The target is a DUF5655 domain-containing protein from Alphaproteobacteria: MWHSCGVYTIDDLVRKCGANVREAFAALSEAVMAAAADAVVVPQKTRAVFQIRTRFISVYPRKDHLLVGFILPERASNPRFVKIEGPITNVFIHYVRIAKASDVDRDAKAWIKASLPYGRQARLRPNG

The starting binder is a nanobody of 124 residues: QVQLQESGGGLVQAGGSLRLSCAASGRTFQIGSTGWFRQAPGKEREFVAAIEFLLGRTYDADSVKGRFAISRDNAKNTVYLQMNSLKPEDTAVYYCAAKKSYRLSPIPEEYNYWGQGTQVTVSS

Modelled complex:
């Protein structure tokens, strides 16, 4: 059982974020919950994660943007990907900067949908 | 599993004040917003006020605006409803409710978790 429950807060994670960034986090949360009603946001020490059974999206708040990791089964190409990590086979974490609510667009929603199976799988866990 | 417990209800004279508390326990990281609803005998459940936990925004029903204030203790997983200038029409069972989304909403069906309620009675 992971210990992150009750120790860390979303308030602490976003305290130094600008208002646009906090609104972006709300928009991202709404998009994730629209795609999966059973998803929850879980605060950790330096990041928030979206989780169903397991984590499937990581969010690193910064002053002027969120650094968001989406999981795709292959390395993909998009000018918004600032970094791609492939910690294990079929798990490629694509990092995107999201600075305002409108950055949670059609592409972001597609990346959310593509990440969902990783939240439901017991055998494949992203490092985040 | 989120569990909510209301407290602070009771009997008060018209014009008086009460503060209701809603304490959350369990998986409180699942909570993005909390609301207060009330139900008088023979009436439909009515939205009172809501607060969301990301920006601290609040939304009050018109019937209580200026008299009631919802607030949150960030450190204690507790939400408060300060009720001032109470009227006999405020008499009801007050329920706190919580949901995962940060969106402020007066719609009770959007709330995932509910307390058992606390009685507020305002006498003339």
């Amino acid at each position: 059982m992971w210990h992150s429950c009750g120790v860390y807060t979303i308030d602490d994670l976003v305290r130094k974020c600008g208002a646009n960034v906090r609104e972006a986090f709300a928009a991202l949360s709404e998009a994730v919950m629209a795609a999966a009603a059973d998803a929850v946001v879980v605060p950790q020490k330096t990041r928030a994660v979206f989780q169903i059974r397991t984590r499937f999206i990581s969010v690193y708040p910064r002053k002027d943007h969120l650094l968001v990791g989406f999981i795709l089964p292959e390395r993909a190409s998009n000018p918004r990907f600032v970094k791609i990590e492939g910690p294990i086979t079929n798990v490629f974490i694509h990092y995107v900067r999201i600075a305002k609510a409108s950055d949670v667009d059609r592409d972001a929603k597609a990346w959310i949908k593509a990440s969902l199976p990783y939240g439901r799988q017991a055998r494949l866990r992203p490092n985040g | 599993q989120v569990q909510l417990q209301e407290s602070g209800g009771g009997l008060v004279q018209a014009g008086g004040s009460l503060r209701l508390s809603c304490a959350a326990s369990g998986r409180t990281f699942q909570i993005g917003s909390t609301g207060w609803f009330r139900q008088a005998p023979g009436k439909e459940r009515e939205f009172v006020a809501a607060i969301e936990f990301l920006l601290g925004r609040t939304y009050d029903a018109d019937s209580v605006k200026g008299r009631f204030a919802i607030s949150r203790d960030n450190a204690k997983n507790t939400v408060y409803l300060q009720m001032n200038s109470l009227k006999p029409e405020d008499t009801a069972v007050y329920y706190c409710a919580a949901k995962k989304s940060y969106r402020l909403s007066p719609i009770p069906e959007e709330y995932n978790y509910w307390g058992q309620g606390t009685q507020v009675t305002v006498s003339s």

The site spans a helical stretch of the target, including R22, F25, E30 and M33, a loop at A37 to A39, and a strand from V40 to P43. The nanobody meets it with its three binding loops, CDR1 to CDR3, while its framework R72 forms a salt bridge with target D11. Numbering is sequential along each chain and follows no antibody scheme. All structures and binding changes here are computed rather than measured.

Binder Q30 in CDR1 has no steady contact, while Y102 in CDR3 rests on target F25 and S29. Is the Q30R, Y102F mutant a tighter or a looser binder than the start?

Prediction: Much looser. No reliable bound pose emerges. Losing the tyrosine hydroxyl or adding a positive charge could be responsible.

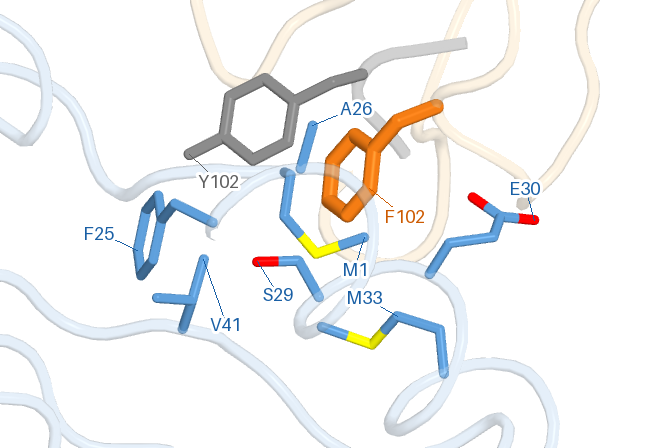
Y102F near target F25 and S29, with the old side chain gray, the new one orange and target residues blue. Here and below, any dashes link polar atoms that lie close in one sampled model; the text follows the consensus of the predictions, so the two can differ.

Binder L54 in CDR2 lies against target R22, F25 and A26. Is L54R worth making, along with Q30N at the unengaged CDR1 position?

Prediction: Probably not; binding is expected to fall sharply. The placement becomes uncertain, perhaps because arginine brings positive charge to a largely nonpolar patch beside target R22.

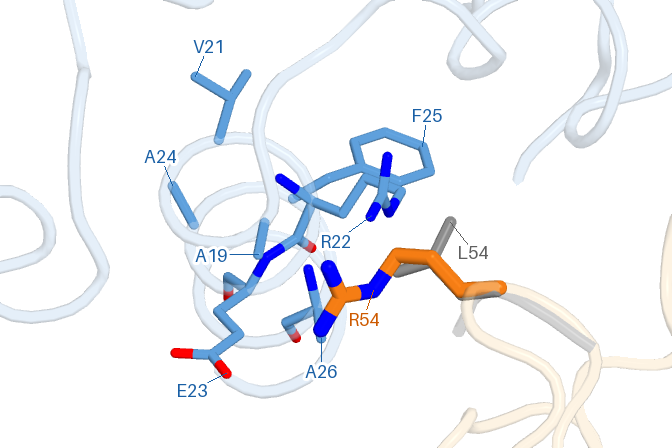
L54R, overlaid on the earlier pose, near target R22, F25 and A26.

Binder F53 grazes target D11, and binder S101 hydrogen-bonds to target E30. What do F53H and S101H together mean for binding?

Prediction: Greatly reduced binding. The mutant has no convincing pose. Histidine may fail to replace serine's interaction, though either edit could be the cause.

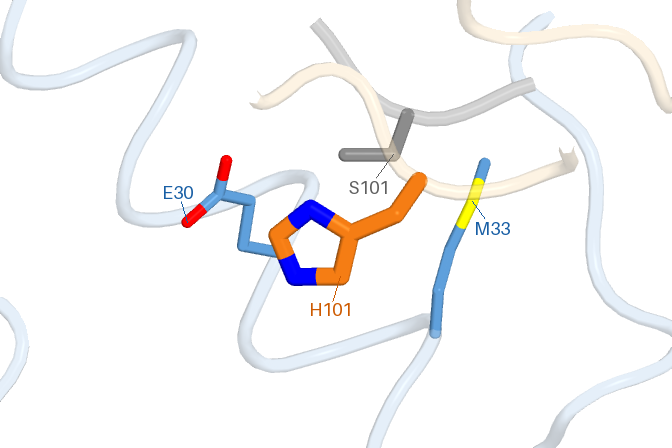
S101H beside target E30 and M33.

Binder K100 in CDR3 lies along target M33 and V40 and hydrogen-bonds to the backbone of A37 and A39. Would K100W, with Q30W at the free glutamine, make a stronger or a weaker candidate?

Prediction: Far weaker, it seems. No dependable complex is found. Tryptophan probably cannot reproduce the bonds that lysine's flexible, charged tip makes to the target loop.

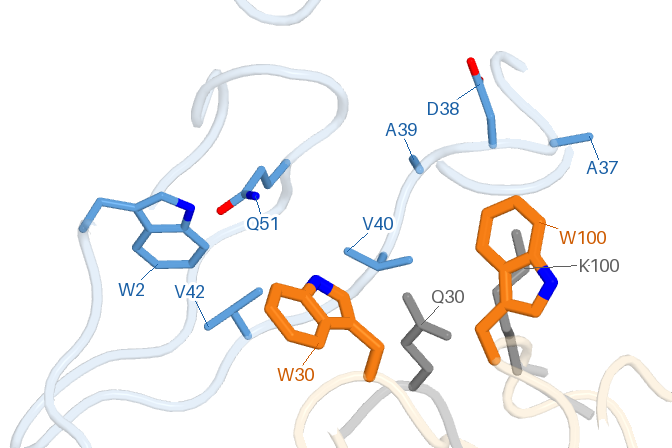
Q30W and K100W near target A37, D38, A39 and V40.

F53H alters the light contact with target D11, and K100N shortens the lysine reaching target A37 and A39. Is this mutant tighter or looser than the start?

Prediction: Looser by a wide margin. Its pose is unresolved. Asparagine can donate hydrogen bonds, but may be too short to reach the loop.

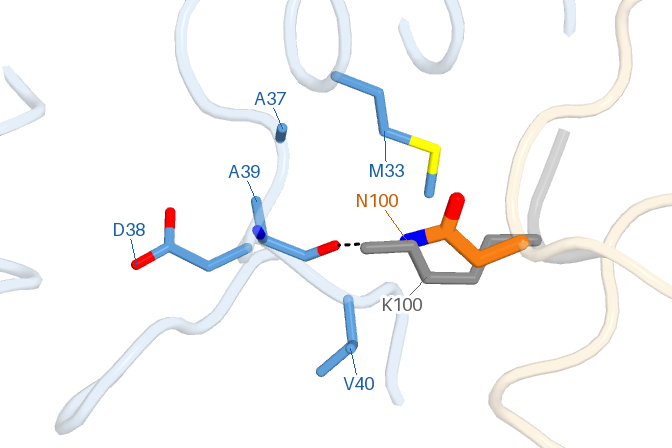
K100N near target M33, A37 and A39.

F53Y adds a hydroxyl near target D11, and Y102W enlarges the ring on target F25 and S29. Are these edits worthwhile?

Prediction: Probably not; a large loss of binding is expected. The binder cannot be placed reliably, which suggests that aromatic rings are not interchangeable at one or both positions.

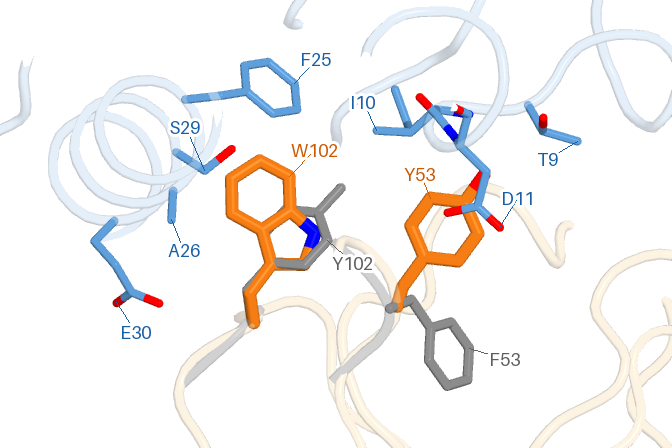
Y102W and F53Y, overlaid on the earlier pose, near target D11, F25 and S29.

S101T adds a methyl group to the serine bonded to target E30, and Y102N removes the ring against target F25 and S29. What is the consequence for binding?

Prediction: Sharply reduced binding. No clear pose remains. A small polar amide is plausibly a poor partner for target F25, although that edit is not tested alone.

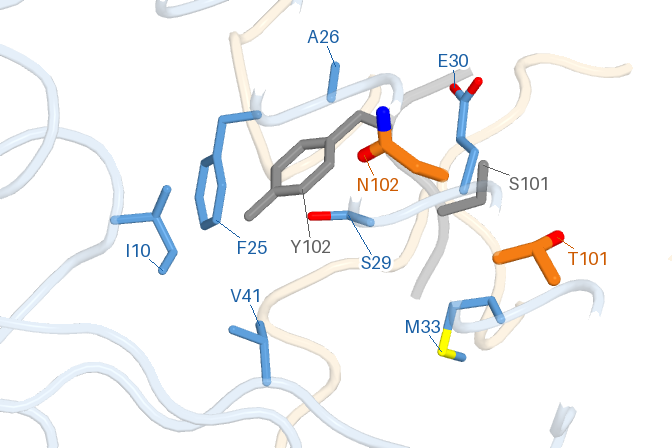
Y102N and S101T near target F25, S29 and E30.

Binder F29 in CDR1 touches target V40, and binder S101 bonds to target E30. Would F29Y with S101I give a stronger or a weaker candidate?

Prediction: Much stronger, it seems. Y29 now sits against target V42 and P43, and I101 against target E30 and M33. Elsewhere, binder L54 gains a backbone hydrogen bond to target R22, and binder L55 reaches target A19. Added nonpolar contact may outweigh the lost serine bond. Both edits carry forward in the best design so far.

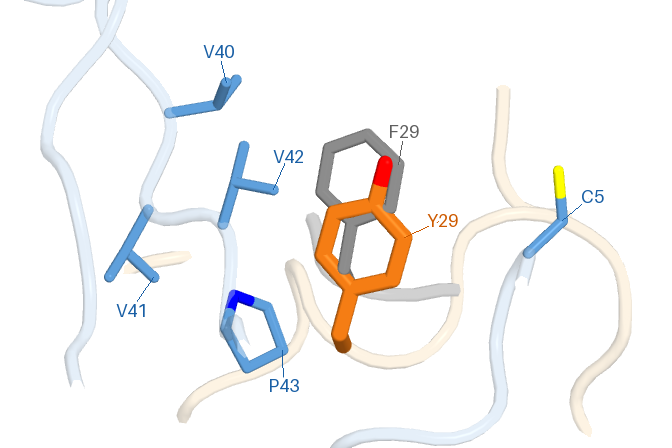
F29Y beside target V40, V42 and P43.

Y29K replaces the ring on target V42 and P43, and I101G removes the side chain on target E30 and M33. Relative to the best design so far, is binding tighter or looser?

Prediction: Far looser. The complex has no trustworthy arrangement, possibly because nonpolar contact is lost at both strand and helix.

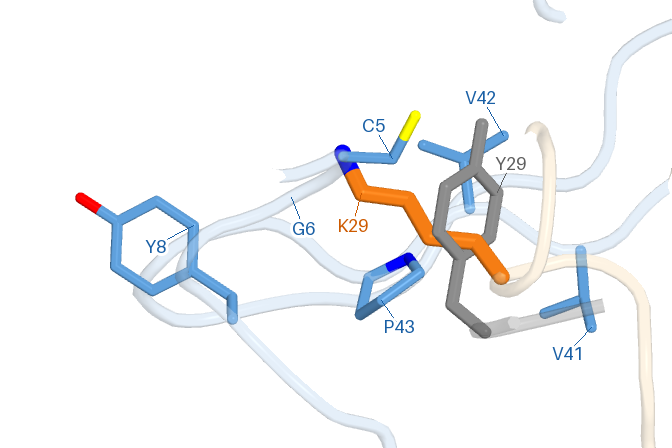
Y29K near target V41, V42 and P43.

Binder L54 meets target R22, F25 and A26, while binder L55 covers target A19, R22 and E23. Is it worth trying L54Y with L55F?

Prediction: Probably not; binding is expected to drop steeply. No credible pose is found. Two aromatic rings may be too bulky where CDR2 presses against the helix.

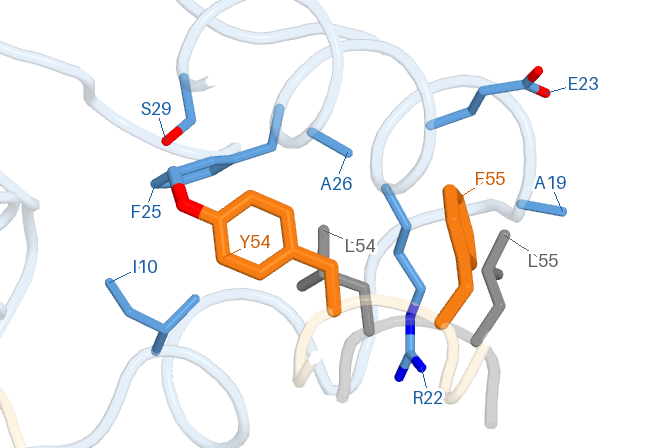
L54Y and L55F near target A19, R22, F25 and A26.

In the best design so far, binder Q30 touches target V40, and binder I101 touches target E30 and M33. How do Q30L and I101S affect binding?

Prediction: Reduced binding. L30 keeps the V40 contact, while S101 regains its hydrogen bond to E30 but leaves M33. This suggests that nonpolar contact at 101 is worth more than the bond.

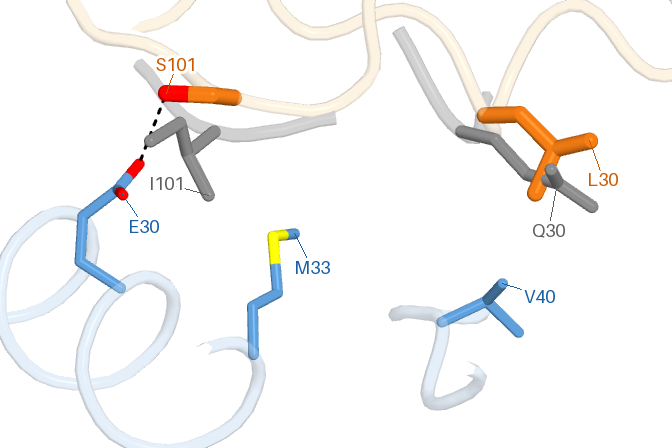
I101S and Q30L with target E30, M33 and V40.

Binder Y29 rests on target V42 and P43, and binder R57 in CDR2 forms a salt bridge with target E23. Would Y29V with R57Y be stronger or weaker?

Prediction: Much weaker, it appears. V29 retains only P43, and Y57 just brushes E23. Binder Q30 gains a hydrogen bond to the backbone of target V41, apparently too little to offset the lost ring and charge pair.

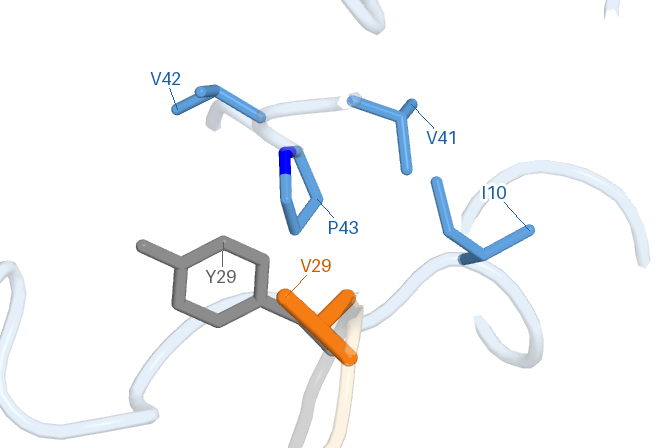
Y29V near target V41, V42 and P43.

Y29F takes the hydroxyl from the ring on target V42 and P43, and R103S replaces a CDR3 arginine salt-bridged to target E30. Is this mutant tighter or looser than the best design so far?

Prediction: Much looser. Its placement is uncertain. Since the start docks with F29, the missing salt bridge is a plausible cause, though the edits are not separated.

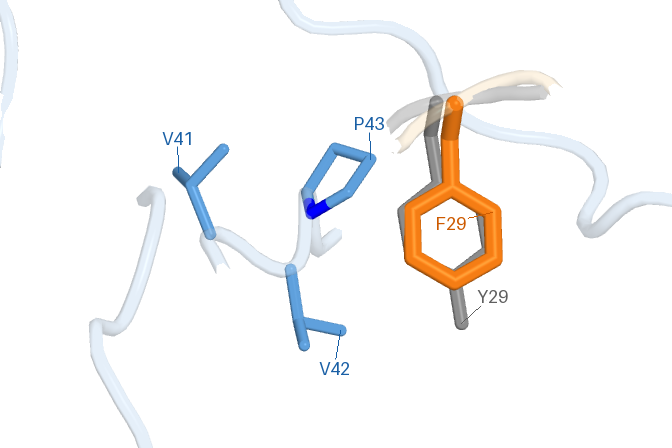
Y29F beside target V41, V42 and P43.

Y29E puts an acid in place of the ring on target V42 and P43, and R103H changes the arginine paired with target E30. Is the combination worth it?

Prediction: Probably not; a large fall in binding is expected. E29 touches only P43, and H103 scarcely reaches E30. Binder Q30 gains contact with target V41 and a bond to its backbone, but these seem not to compensate.

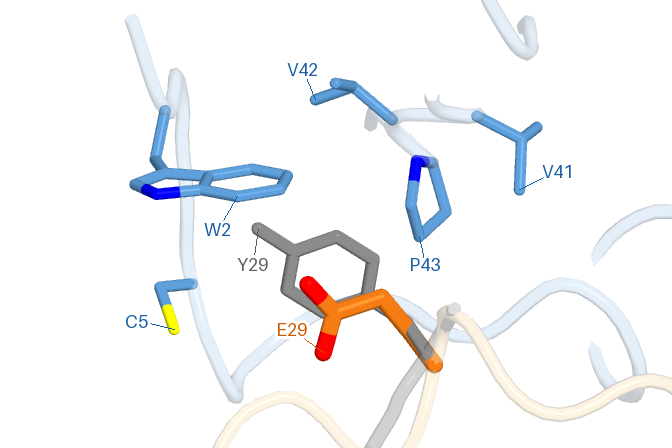
Y29E near target V41, V42 and P43.

Binder F53 skims target D11, and binder Y102 now covers target F25, A26 and S29. What happens to binding with F53G and Y102K?

Prediction: It is greatly reduced. No dependable pose appears. Lysine may cover this patch poorly, and glycine may make CDR2 too flexible.

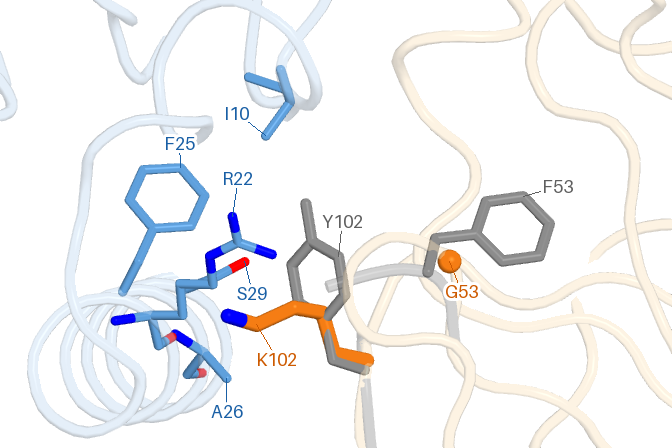
Y102K and F53G, overlaid on the earlier pose, near target F25, A26 and S29.

L54I reshapes the side chain on target R22, F25 and A26, and R57L removes the charge paired with target E23. Would this candidate be stronger or weaker?

Prediction: Far weaker, it seems. The binder has no well-defined position. As with R57Y, losing the salt bridge is a possible explanation.

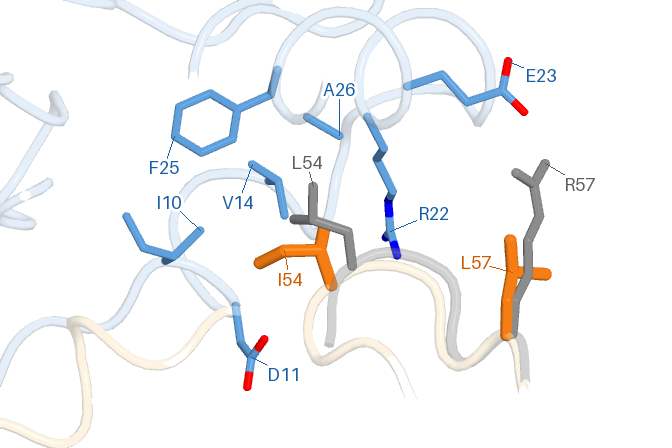
L54I and R57L, overlaid on the earlier pose, near target R22, E23 and F25.

L54I changes the same leucine on target R22, F25 and A26, while I101V trims the side chain on target E30 and M33. Is this mutant tighter or looser than the best design so far?

Prediction: Tighter. I54 trades target F25 and A26 for V14, keeping its contact and backbone bond with R22. V101 still touches E30 and M33. Either side chain may fit more comfortably, and the result points to R57L as the likelier problem in the previous mutant. Both edits carry forward.

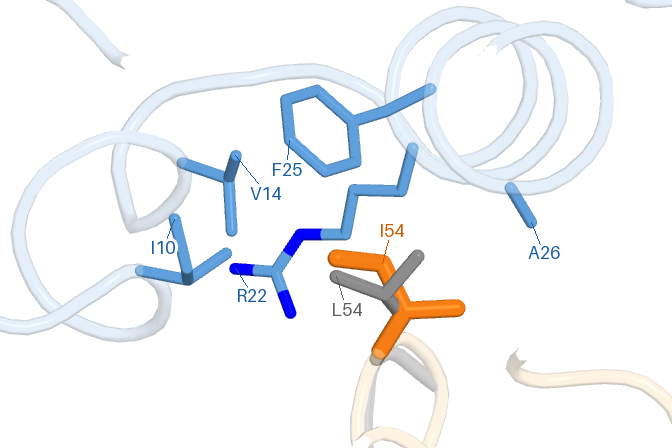
L54I among target V14, R22, F25 and A26.

Binder Q30 leans on target V40, while I107 in CDR3 has no lasting target contact. Are Q30I and I107T worth adding?

Prediction: Not for binding; essentially no change is expected. I30 still touches V40 and T107 stays uninvolved, consistent with a similar interface. Neither edit is kept.

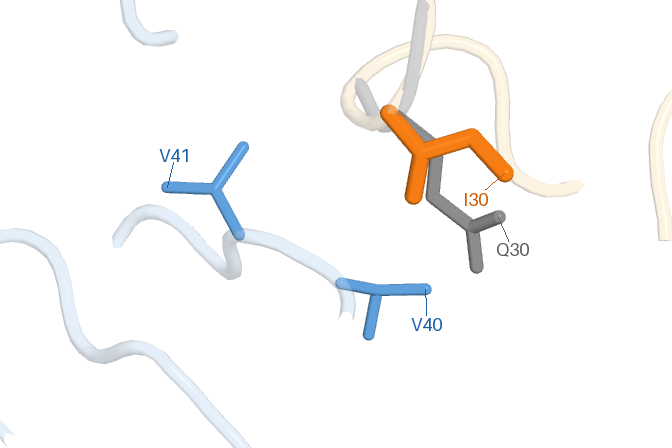
Q30I beside target V40 and V41.

The best design overall carries F29Y, L54I and S101V and is predicted to bind far better than the start, with a confidently modelled interface: QVQLQESGGGLVQAGGSLRLSCAASGRTYQIGSTGWFRQAPGKEREFVAAIEFILGRTYDADSVKGRFAISRDNAKNTVYLQMNSLKPEDTAVYYCAAKKVYRLSPIPEEYNYWGQGTQVTVSS

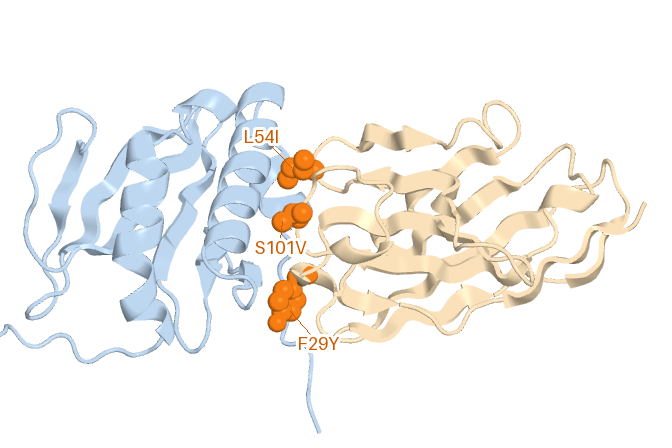
The final complex, with the target pale blue, the binder pale orange and side chains that differ from the start as orange spheres.

For this target, the predictions favor a binder with compact nonpolar side chains along the helical face: isoleucine at 54 against target V14 and R22, leucine at 55 against target A19, R22 and E23, and valine or isoleucine at 101 against target E30 and M33. They also favor tyrosine at 29 over target V42 and P43, and at 102 over target F25, A26 and S29.

Long, positively charged binder residues surround these contacts. R57 pairs with target E23, R103 pairs with target E30, and K100 bonds to the target backbone at A37 and A39. Framework R72 and N74 engage target D11, though neither is varied. Binder positions 30 and 107 appear to tolerate some change.

The predictions argue against removing the charges at 57, 100 or 103, putting aromatic rings at 54 and 55 or arginine at 54, placing small or charged residues at 29, and replacing Y102 even with another aromatic. Because every mutant combines two edits, each of these single-position preferences remains an inference.